# A minibinder interface on S-protein homolog 29-like

## The starting design and its pose

The starting design is a helical, 63-residue minibinder directed at S-protein homolog 29-like from *Rhododendron vialii*. All structures and outcomes described here are computational predictions, not laboratory measurements.

Target sequence: MARFLPLAIVALHFVSLQTFCDDQQQQWFHLYAERAVYIINNVPNPPLKFRCQSKGYDLLNRTITKGQVFSWTFRPGLFLLTRYSCHFYCCLQDKSIDVYSKQIDQSCKDDNGKFNCYYRVQPDGLYFSNDNLNYKLINDWGPPKKTASTTGHND

Starting design: MKNKESIRTIRALLEDPNITAENAAIAISRILSGNFDPDDVPDEVLAAAYETVGELAEREAAQ

This is the structural model for those sequences.
């Protein structure tokens, strides 16, 4: 039956509780291991232009040449609401494609339990892999537009 | 009204004495993805979600 703590014990207990609460919050903020997304350009010309973003976080317009890779890391939110999409200007097309979401998350998991979402941009489409070895076509760009946009759309 | 219904369903997880905070977070993730665009979850629903997991985590730490 604890009636109260002496002031010195209360001070130490408060510090311990604050540390304990911080650890609990850090555990929940780190419930999910770090994820990485890789955008790999296999299109030679013109250089690939694209812009990736999530709610409140814009990775800005990027231009990469054949063989170059753009990548970033993040930890998903506690409820897996984190979503990244990329707008690609490629191949006489411009498309916005989700590159990370709750639906995609488990597809990024490799045999070692690491979460890496590899996207390879090719003239015939966008390819996906969780190991950078085995790629599957996930978007074929569709039919070419008459004039492909080289800047962001306002659609 | 799906905001109120979602909040009620989320808060009801506190009534399960055996649910862990981790399993509650998974259940809430399913509730949210079934009812809302991930980029547009109302603030009141998201607040209820974090409060519920926080309360469950405190319950677990007290055990």
């Amino acid at each position: 039956m604890a009636r109260f703590l002496p002031l010195a014990i209360v001070a130490l207990h408060f510090v311990s509780l604050q540390t304990f609460c911080d650890d609990q919050q850090q555990q929940w903020f780190h419930l999910y291991a770090e994820r990485a997304v890789y955008i790999i350009n296999n299109v030679p010309n013109p250089p690939l232009k694209f812009r990736c973003q999530s709610k409140g976080y814009d990775l800005l317009n990027r231009t990469i040449t054949k063989g170059q890779v753009f990548s970033w890391t993040f930890r998903p939110g506690l409820f897996l609401l984190t979503r990244y999409s990329c707008h690609f200007y490629c191949c006489l097309q411009d498309k916005s494609i989700d590159v990370y979401s709750k639906q995609i998350d488990q597809s990024c998991k490799d045999d070692n339990g690491k979460f890496n979402c590899y996207y390879r941009v090719q003239p015939d489409g966008l390819y996906f892999s969780n190991d950078n070895l085995n790629y599957k076509l996930i978007n074929d760009w569709g039919p070419p537009k008459k004039t492909a946009s080289t800047t962001g759309h306002n659609d | 009204m799906k905001n109120k219904e979602s909040i009620r369903t989320i808060r009801a997880l506190l009534e399960d004495p055996n649910i862990t905070a981790e399993n509650a977070a998974i259940a809430i993730s399913r509730i949210l993805s079934g009812n809302f665009d991930p980029d547009d979850v109302p603030d009141e629903v998201l607040a209820a979600a974090y409060e519920t997991v926080g309360e469950l985590a405190e319950r677990e730490a007290a055990q």

The binder meets the target through helix 2, helix 3 and the loop between them. Binder residues A25, I28, S29, L32, A49, Y50 and V53 gather around F79, which lies in a hydrophobic target loop with L78 and L81. To one side, binder A21, E22, V53 and A57 lie against target W28. Binder S29 hydrogen-bonds to the target's F79 backbone and to K102, which binder S33 also touches. In the binder's loop, P38 and V41 rest on target L81, while D39 contacts target K55 and forms a salt bridge with target R83.

Each round mutates the current lead, initially the starting design, and is compared with it. Mutations always refer to the binder.

## Helices 2 and 3 around target F79

Round 1 tests A49->M, which is predicted to weaken binding sharply. A49, on helix 3, sets its methyl group against target F79, whereas the methionine variant has no reliable pose. Methionine is also hydrophobic but much longer, so the likely problem is lack of room. The starting design remains the lead.

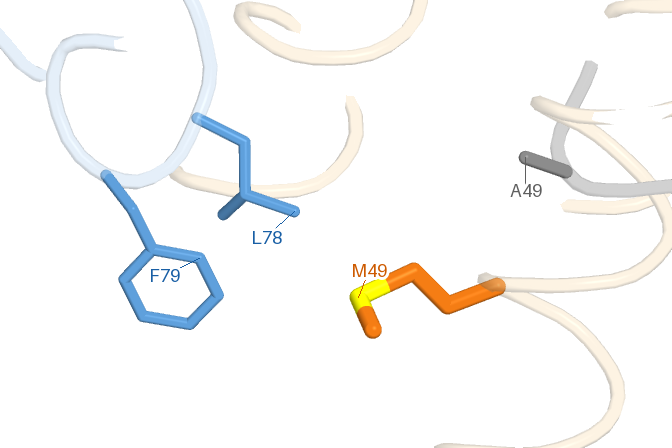
A49->M is shown with target L78 and F79, with the old side chain in gray, the new one in orange and target residues in blue. The close-ups each come from a single predicted structure, whose polar contacts are dashed; the discussion ignores those that don't recur across predictions.

Round 2 combines E22->D + V41->A + L46->Y. All told, this variant is expected to bind far more weakly, and it is dropped. In the lead, E22 on helix 2 lies against target W28 and L31, V41 in the loop contacts target L81, and L46 on helix 3 only grazes L81. The variant cannot be placed with confidence. Shortening two contacting side chains and enlarging a third could each do harm, and their effects cannot be separated.

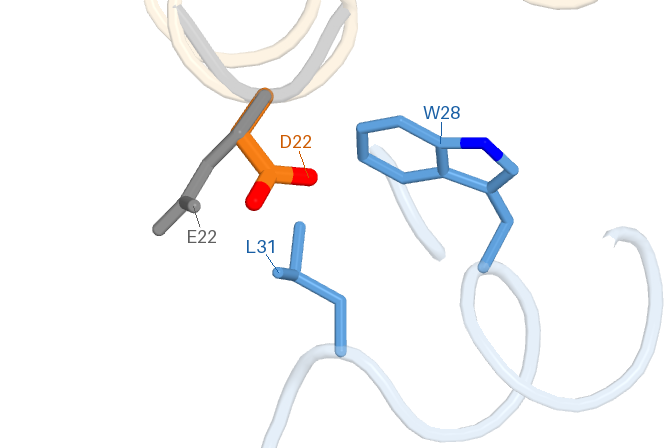
E22->D is shown with target W28 and L31, the variant being superposed on the earlier design's pose.

In round 3, when R8->K + R30->D + A49->G is introduced, the modelled complex is about as tight as before. Position 8, on helix 1, has no lasting target contact in either form. The binder, however, sits differently: position 30 on helix 2 brushes target Q24 instead of K102, and G49 gives up F79 for a backbone-to-backbone hydrogen bond with target S71. The similar outcome thus describes another arrangement and does not show that glycine suits the original one. The lead is unchanged.

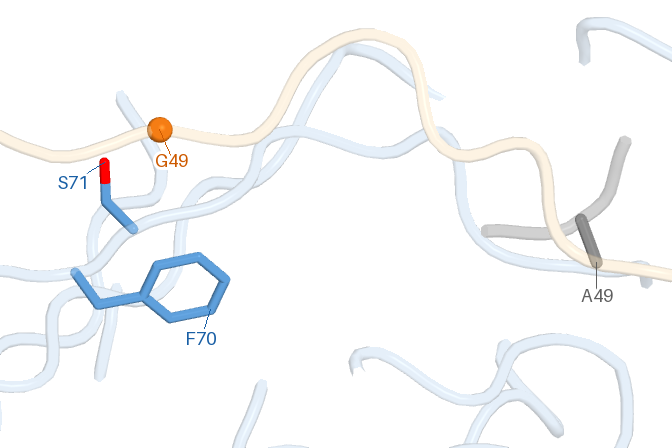
A49->G is shown with target F70 and S71, the old binder being superposed on the new pose.

Round 4 tests S29->E, whose predicted effect is a large loss of binding. S29, on helix 2, fits against target F79 while hydrogen-bonding to its backbone and to K102. With glutamate, no dependable pose emerges. A negative charge might seem suited to a neighboring lysine, but the longer carboxylate probably fits poorly and cannot donate a hydrogen bond as the serine hydroxyl can. Serine stays.

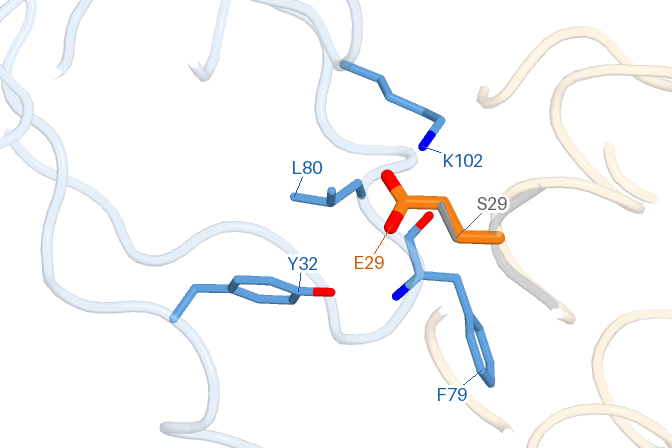
S29->E is shown with target Y32, F79, L80 and K102, the variant being superposed on the earlier design's pose.

## The L78–F79 patch and the end of helix 3

Round 5 tests A25->V. This variant is predicted to bind more strongly and becomes the current lead. Position 25, on helix 2, contacts target L78 and F79 both before and after the mutation. Since the partners are the same, the gain plausibly comes from valine's additional carbons filling the space more completely and burying more nonpolar surface.

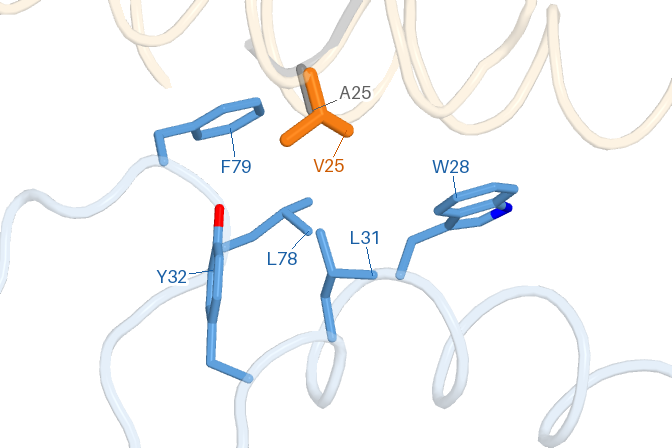
A25->V is shown with target W28, L31, Y32, L78 and F79.

In round 6, with Y50->A, the modelled complex is weaker. In the current lead, the tyrosine on helix 3 spans target F29, L78 and F79. Alanine only just reaches F79, and the binder shifts. The broad aromatic ring appears both to cover this hydrophobic patch and to steady the pose, and Y50 is retained.

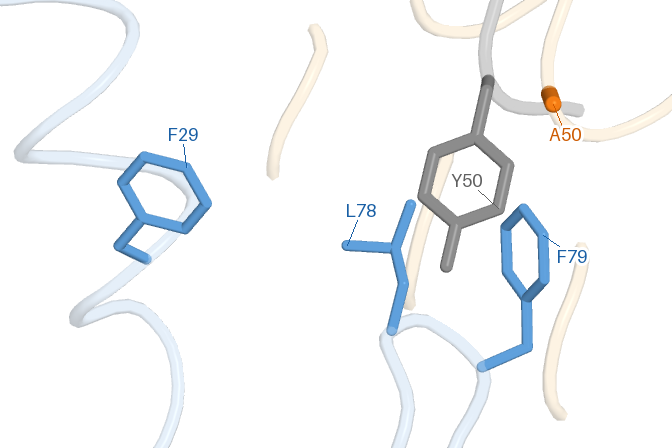
Y50->A is shown with target F29, L78 and F79.

Round 7 tests A61->M, which leaves predicted binding essentially as it is. A61, near the end of helix 3, skims target Q24. Methionine adds a glancing contact with target F20, while elsewhere binder A21 loses its packing against target W28. Extra hydrophobic reach at this edge seems to bring no net benefit, and the mutation is not kept.

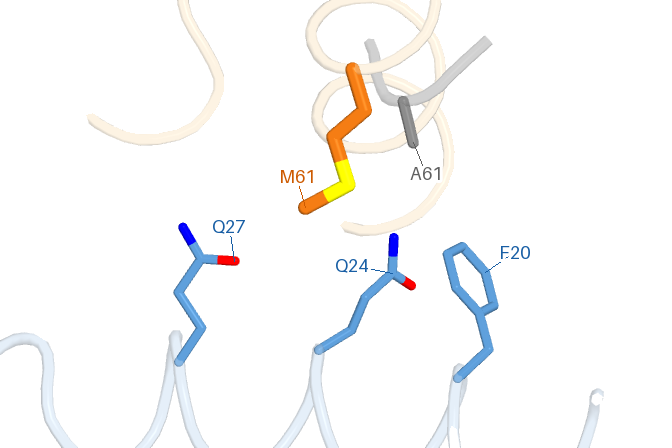
A61->M is shown with target F20, Q24 and Q27.

Round 8 tests A49->V. The variant is expected to bind much more weakly and is discarded. Where alanine rests against target F79, valine leaves the complex without a credible pose, as methionine did. The same substitution helped at binder position 25, so two alanines facing the same target ring need not have the same room. At position 49, even a small branched side chain appears too large.

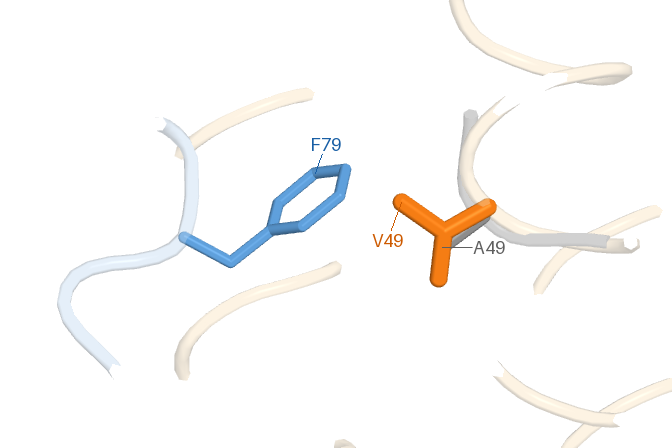
A49->V is shown with target F79, the variant being superposed on the earlier design's pose.

## Helix 2 beside target K102

In round 9, S29->E is introduced again, now alongside V25, and the predicted complex is far weaker. In this lead, S29 keeps its packing and backbone hydrogen bond with target F79, though not its bond to target K102. Glutamate again yields no reliable pose, so the valine does not compensate for it. The lead stands.

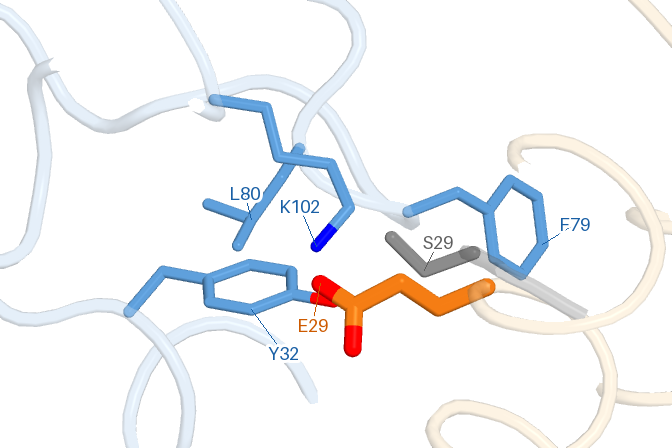
S29->E is shown with target Y32, F79, L80 and K102.

Round 10 combines S29->N + G54->F, which is predicted to weaken binding greatly. G54, on helix 3, has no steady contact with the target, and the variant has no trustworthy pose to inspect. Asparagine can donate hydrogen bonds but may be too bulky for serine's place against target F79. Phenylalanine in place of glycine could equally disturb the packing. Neither can be blamed alone, and neither is kept.

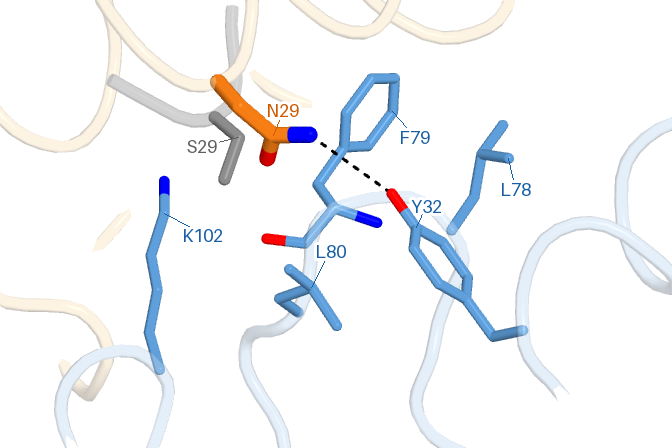
S29->N is shown with target Y32, L78, F79, L80 and K102.

Round 11 combines S29->L + R30->E + Y50->I. Overall, this variant is expected to bind far more weakly and is set aside. Leucine removes the hydroxyl that bonds to the target F79 backbone, isoleucine replaces the ring covering target F29, L78 and F79, and glutamate reverses a charge close to target K102. The pose is uncertain. The result agrees with the earlier losses at binder positions 29 and 50, but says little about glutamate at position 30.

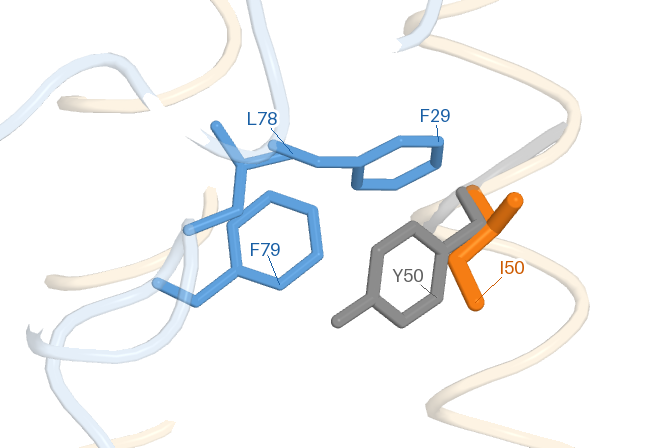
Y50->I is shown with target F29, L78 and F79, the variant being superposed on the earlier design's pose.

In round 12, when N23->Q + R30->D is introduced, the modelled complex is tighter, and both mutations enter the current lead. Position 23, on helix 2, makes no persistent target contact as either amide. R30 barely reaches target K102, a like charge, whereas D30 forms a salt bridge with it. This pairing is the likeliest source of the gain, although the aspartate is never tested alone. In round 3 it came with other mutations and a different pose, and made no such bridge.

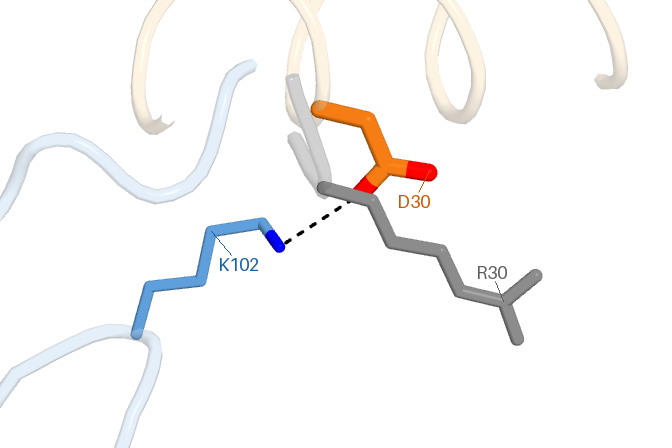
R30->D is shown with target K102.

## The binder loop and the W28 flank

Round 13 tests P38->E, whose predicted effect is to weaken binding greatly. This loop position lies against target L81 and R83 with either residue, so the contacts do not explain the loss. Proline may hold the loop in a favorable shape, or its nonpolar ring may suit L81 better than a charged group does. Glutamate gains no salt bridge with R83, and proline stays.

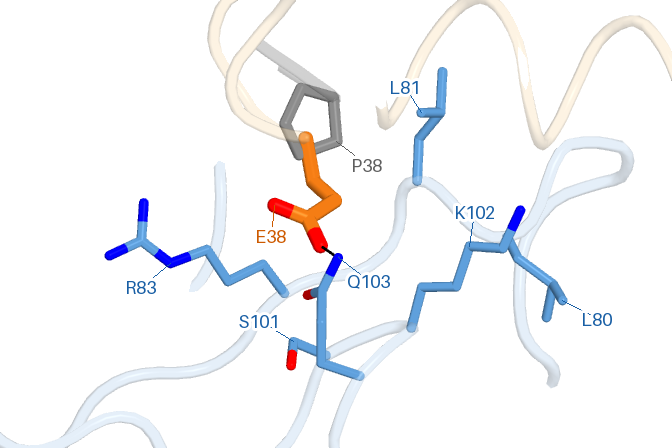
P38->E is shown with target L80, L81, R83, S101, K102 and Q103.

Round 14 combines N3->D + S6->A + E22->I. The variant is predicted to bind more strongly and becomes the current lead. Positions 3 and 6, on helix 1, have no steady target contact before or after. E22, which by this stage contacts only target L31, gives way to an isoleucine lying against target W28. A branched hydrocarbon is a reasonable partner for the indole ring and may account for the gain, though an indirect contribution from helix 1 cannot be excluded.

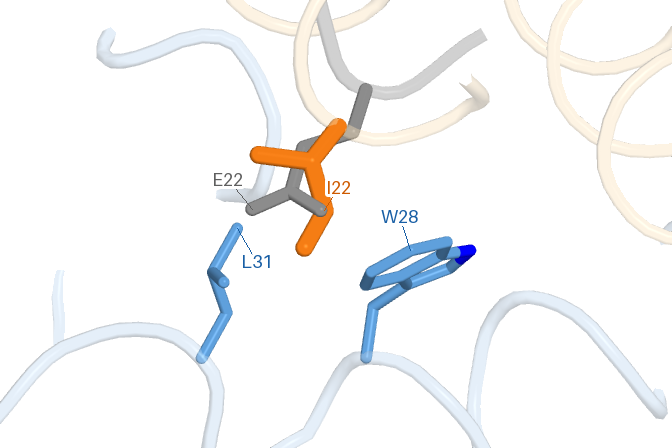
E22->I is shown with target W28 and L31.

In round 15, with V25->A + S29->E + E60->D, the computed complex is much weaker, and the lead is retained. Alanine at position 25 keeps target F79 but loses L78. E29 lies against target F79, L80 and K102 and hydrogen-bonds to target Y32, but lacks the serine's bonds to the F79 backbone and K102. Position 60, on helix 3, has no lasting contact either way. The changes at 25 and 29 each run against an earlier single-mutation result, so both probably contribute despite the new contacts.

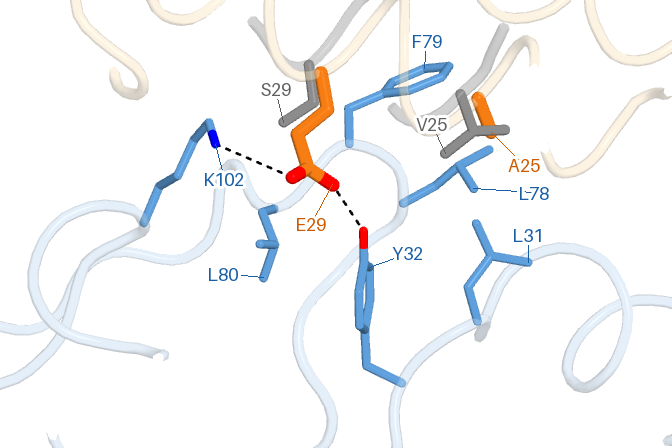
S29->E and V25->A are shown with target L31, Y32, L78, F79, L80 and K102.

Round 16 combines I22->L + D39->S + A49->S, which is predicted to reduce binding severely. The binder adopts a different pose, in which L22 no longer holds target W28. D39 had packing and a backbone hydrogen bond with target K55, plus the salt bridge with target R83; S39 merely brushes K55. S49 leaves target F79 and hydrogen-bonds to target S71, recalling the glycine of round 3. With the whole binder displaced, no single mutation can be held responsible, and none is kept.

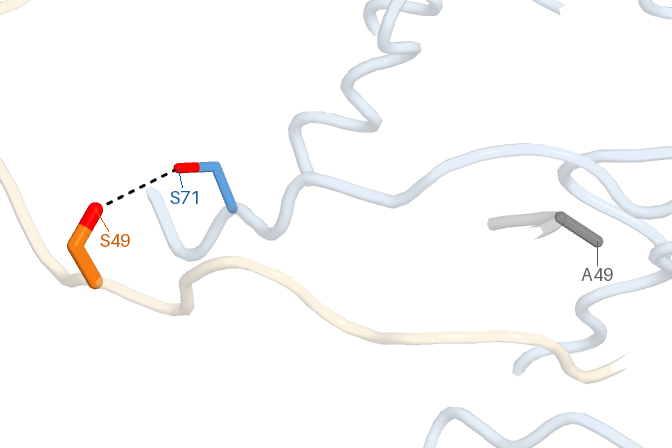
A49->S is shown with target S71, the old binder being superposed on the new pose.

Round 17 combines A21->L + D30->T + A57->L. Taken together, these give a variant expected to bind more weakly, and the lead is unchanged. The pose shifts, and both position 21 on helix 2 and the unmutated binder V53 lose their packing against target W28. L57 on helix 3 only grazes W28, where alanine had grazed target Q24 and Q27. T30 stays near target K102 but cannot form the salt bridge. Crowding around W28 and loss of the charge pair are both plausible causes.

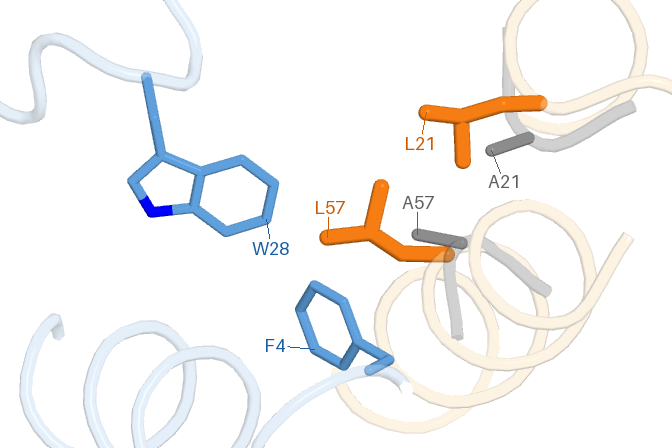
A57->L and A21->L are shown with target F4 and W28, the old binder being superposed on the new pose.

## The resulting interface

The best design is the lead from round 14, carrying N3->D + S6->A + E22->I + N23->Q + A25->V + R30->D. It is predicted to bind far more strongly than the starting design, and its interface is modelled with confidence.

Final design: MKDKEAIRTIRALLEDPNITAIQAVIAISDILSGNFDPDDVPDEVLAAAYETVGELAEREAAQ

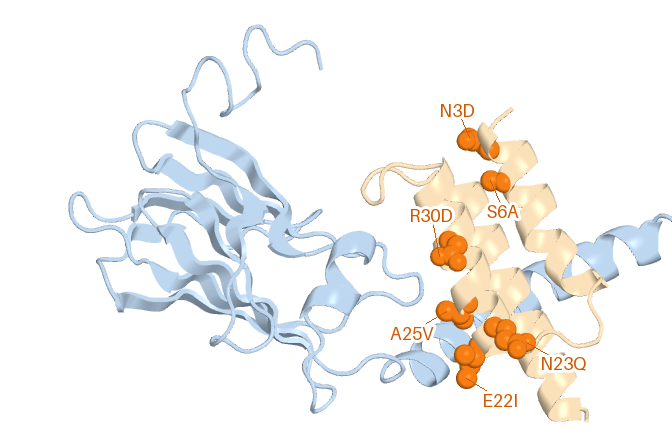
The whole final complex is shown with the target in pale blue, the binder in pale orange and the side chains that differ from the start as orange spheres.

The predictions favor a close-fitting, largely hydrophobic enclosure of target F79, formed by binder V25, I28, L32, A49, Y50 and V53. Size matters at each site tested: valine does better than alanine at 25, the tyrosine ring better than alanine at 50, and alanine better than valine or methionine at 49. Glycine and serine at 49 appear only in multiple mutants with altered poses. At binder position 29 the preference is for serine, small and able to hydrogen-bond to the target's F79 backbone. Every variant with a larger residue there fares much worse.

Around this core, the predictions favor binder A21, I22 and V53 against target W28, and an aspartate at 30 paired with target K102, with S33 alongside. The evidence for I22 and D30 comes from combined mutations. In the loop, the favored design keeps P38 and V41 against target L81, and an acidic D39 engaging target K55 and R83. The changes most clearly disfavored are added bulk at 49, glutamate at 29 or 38, and removal of the ring at 50.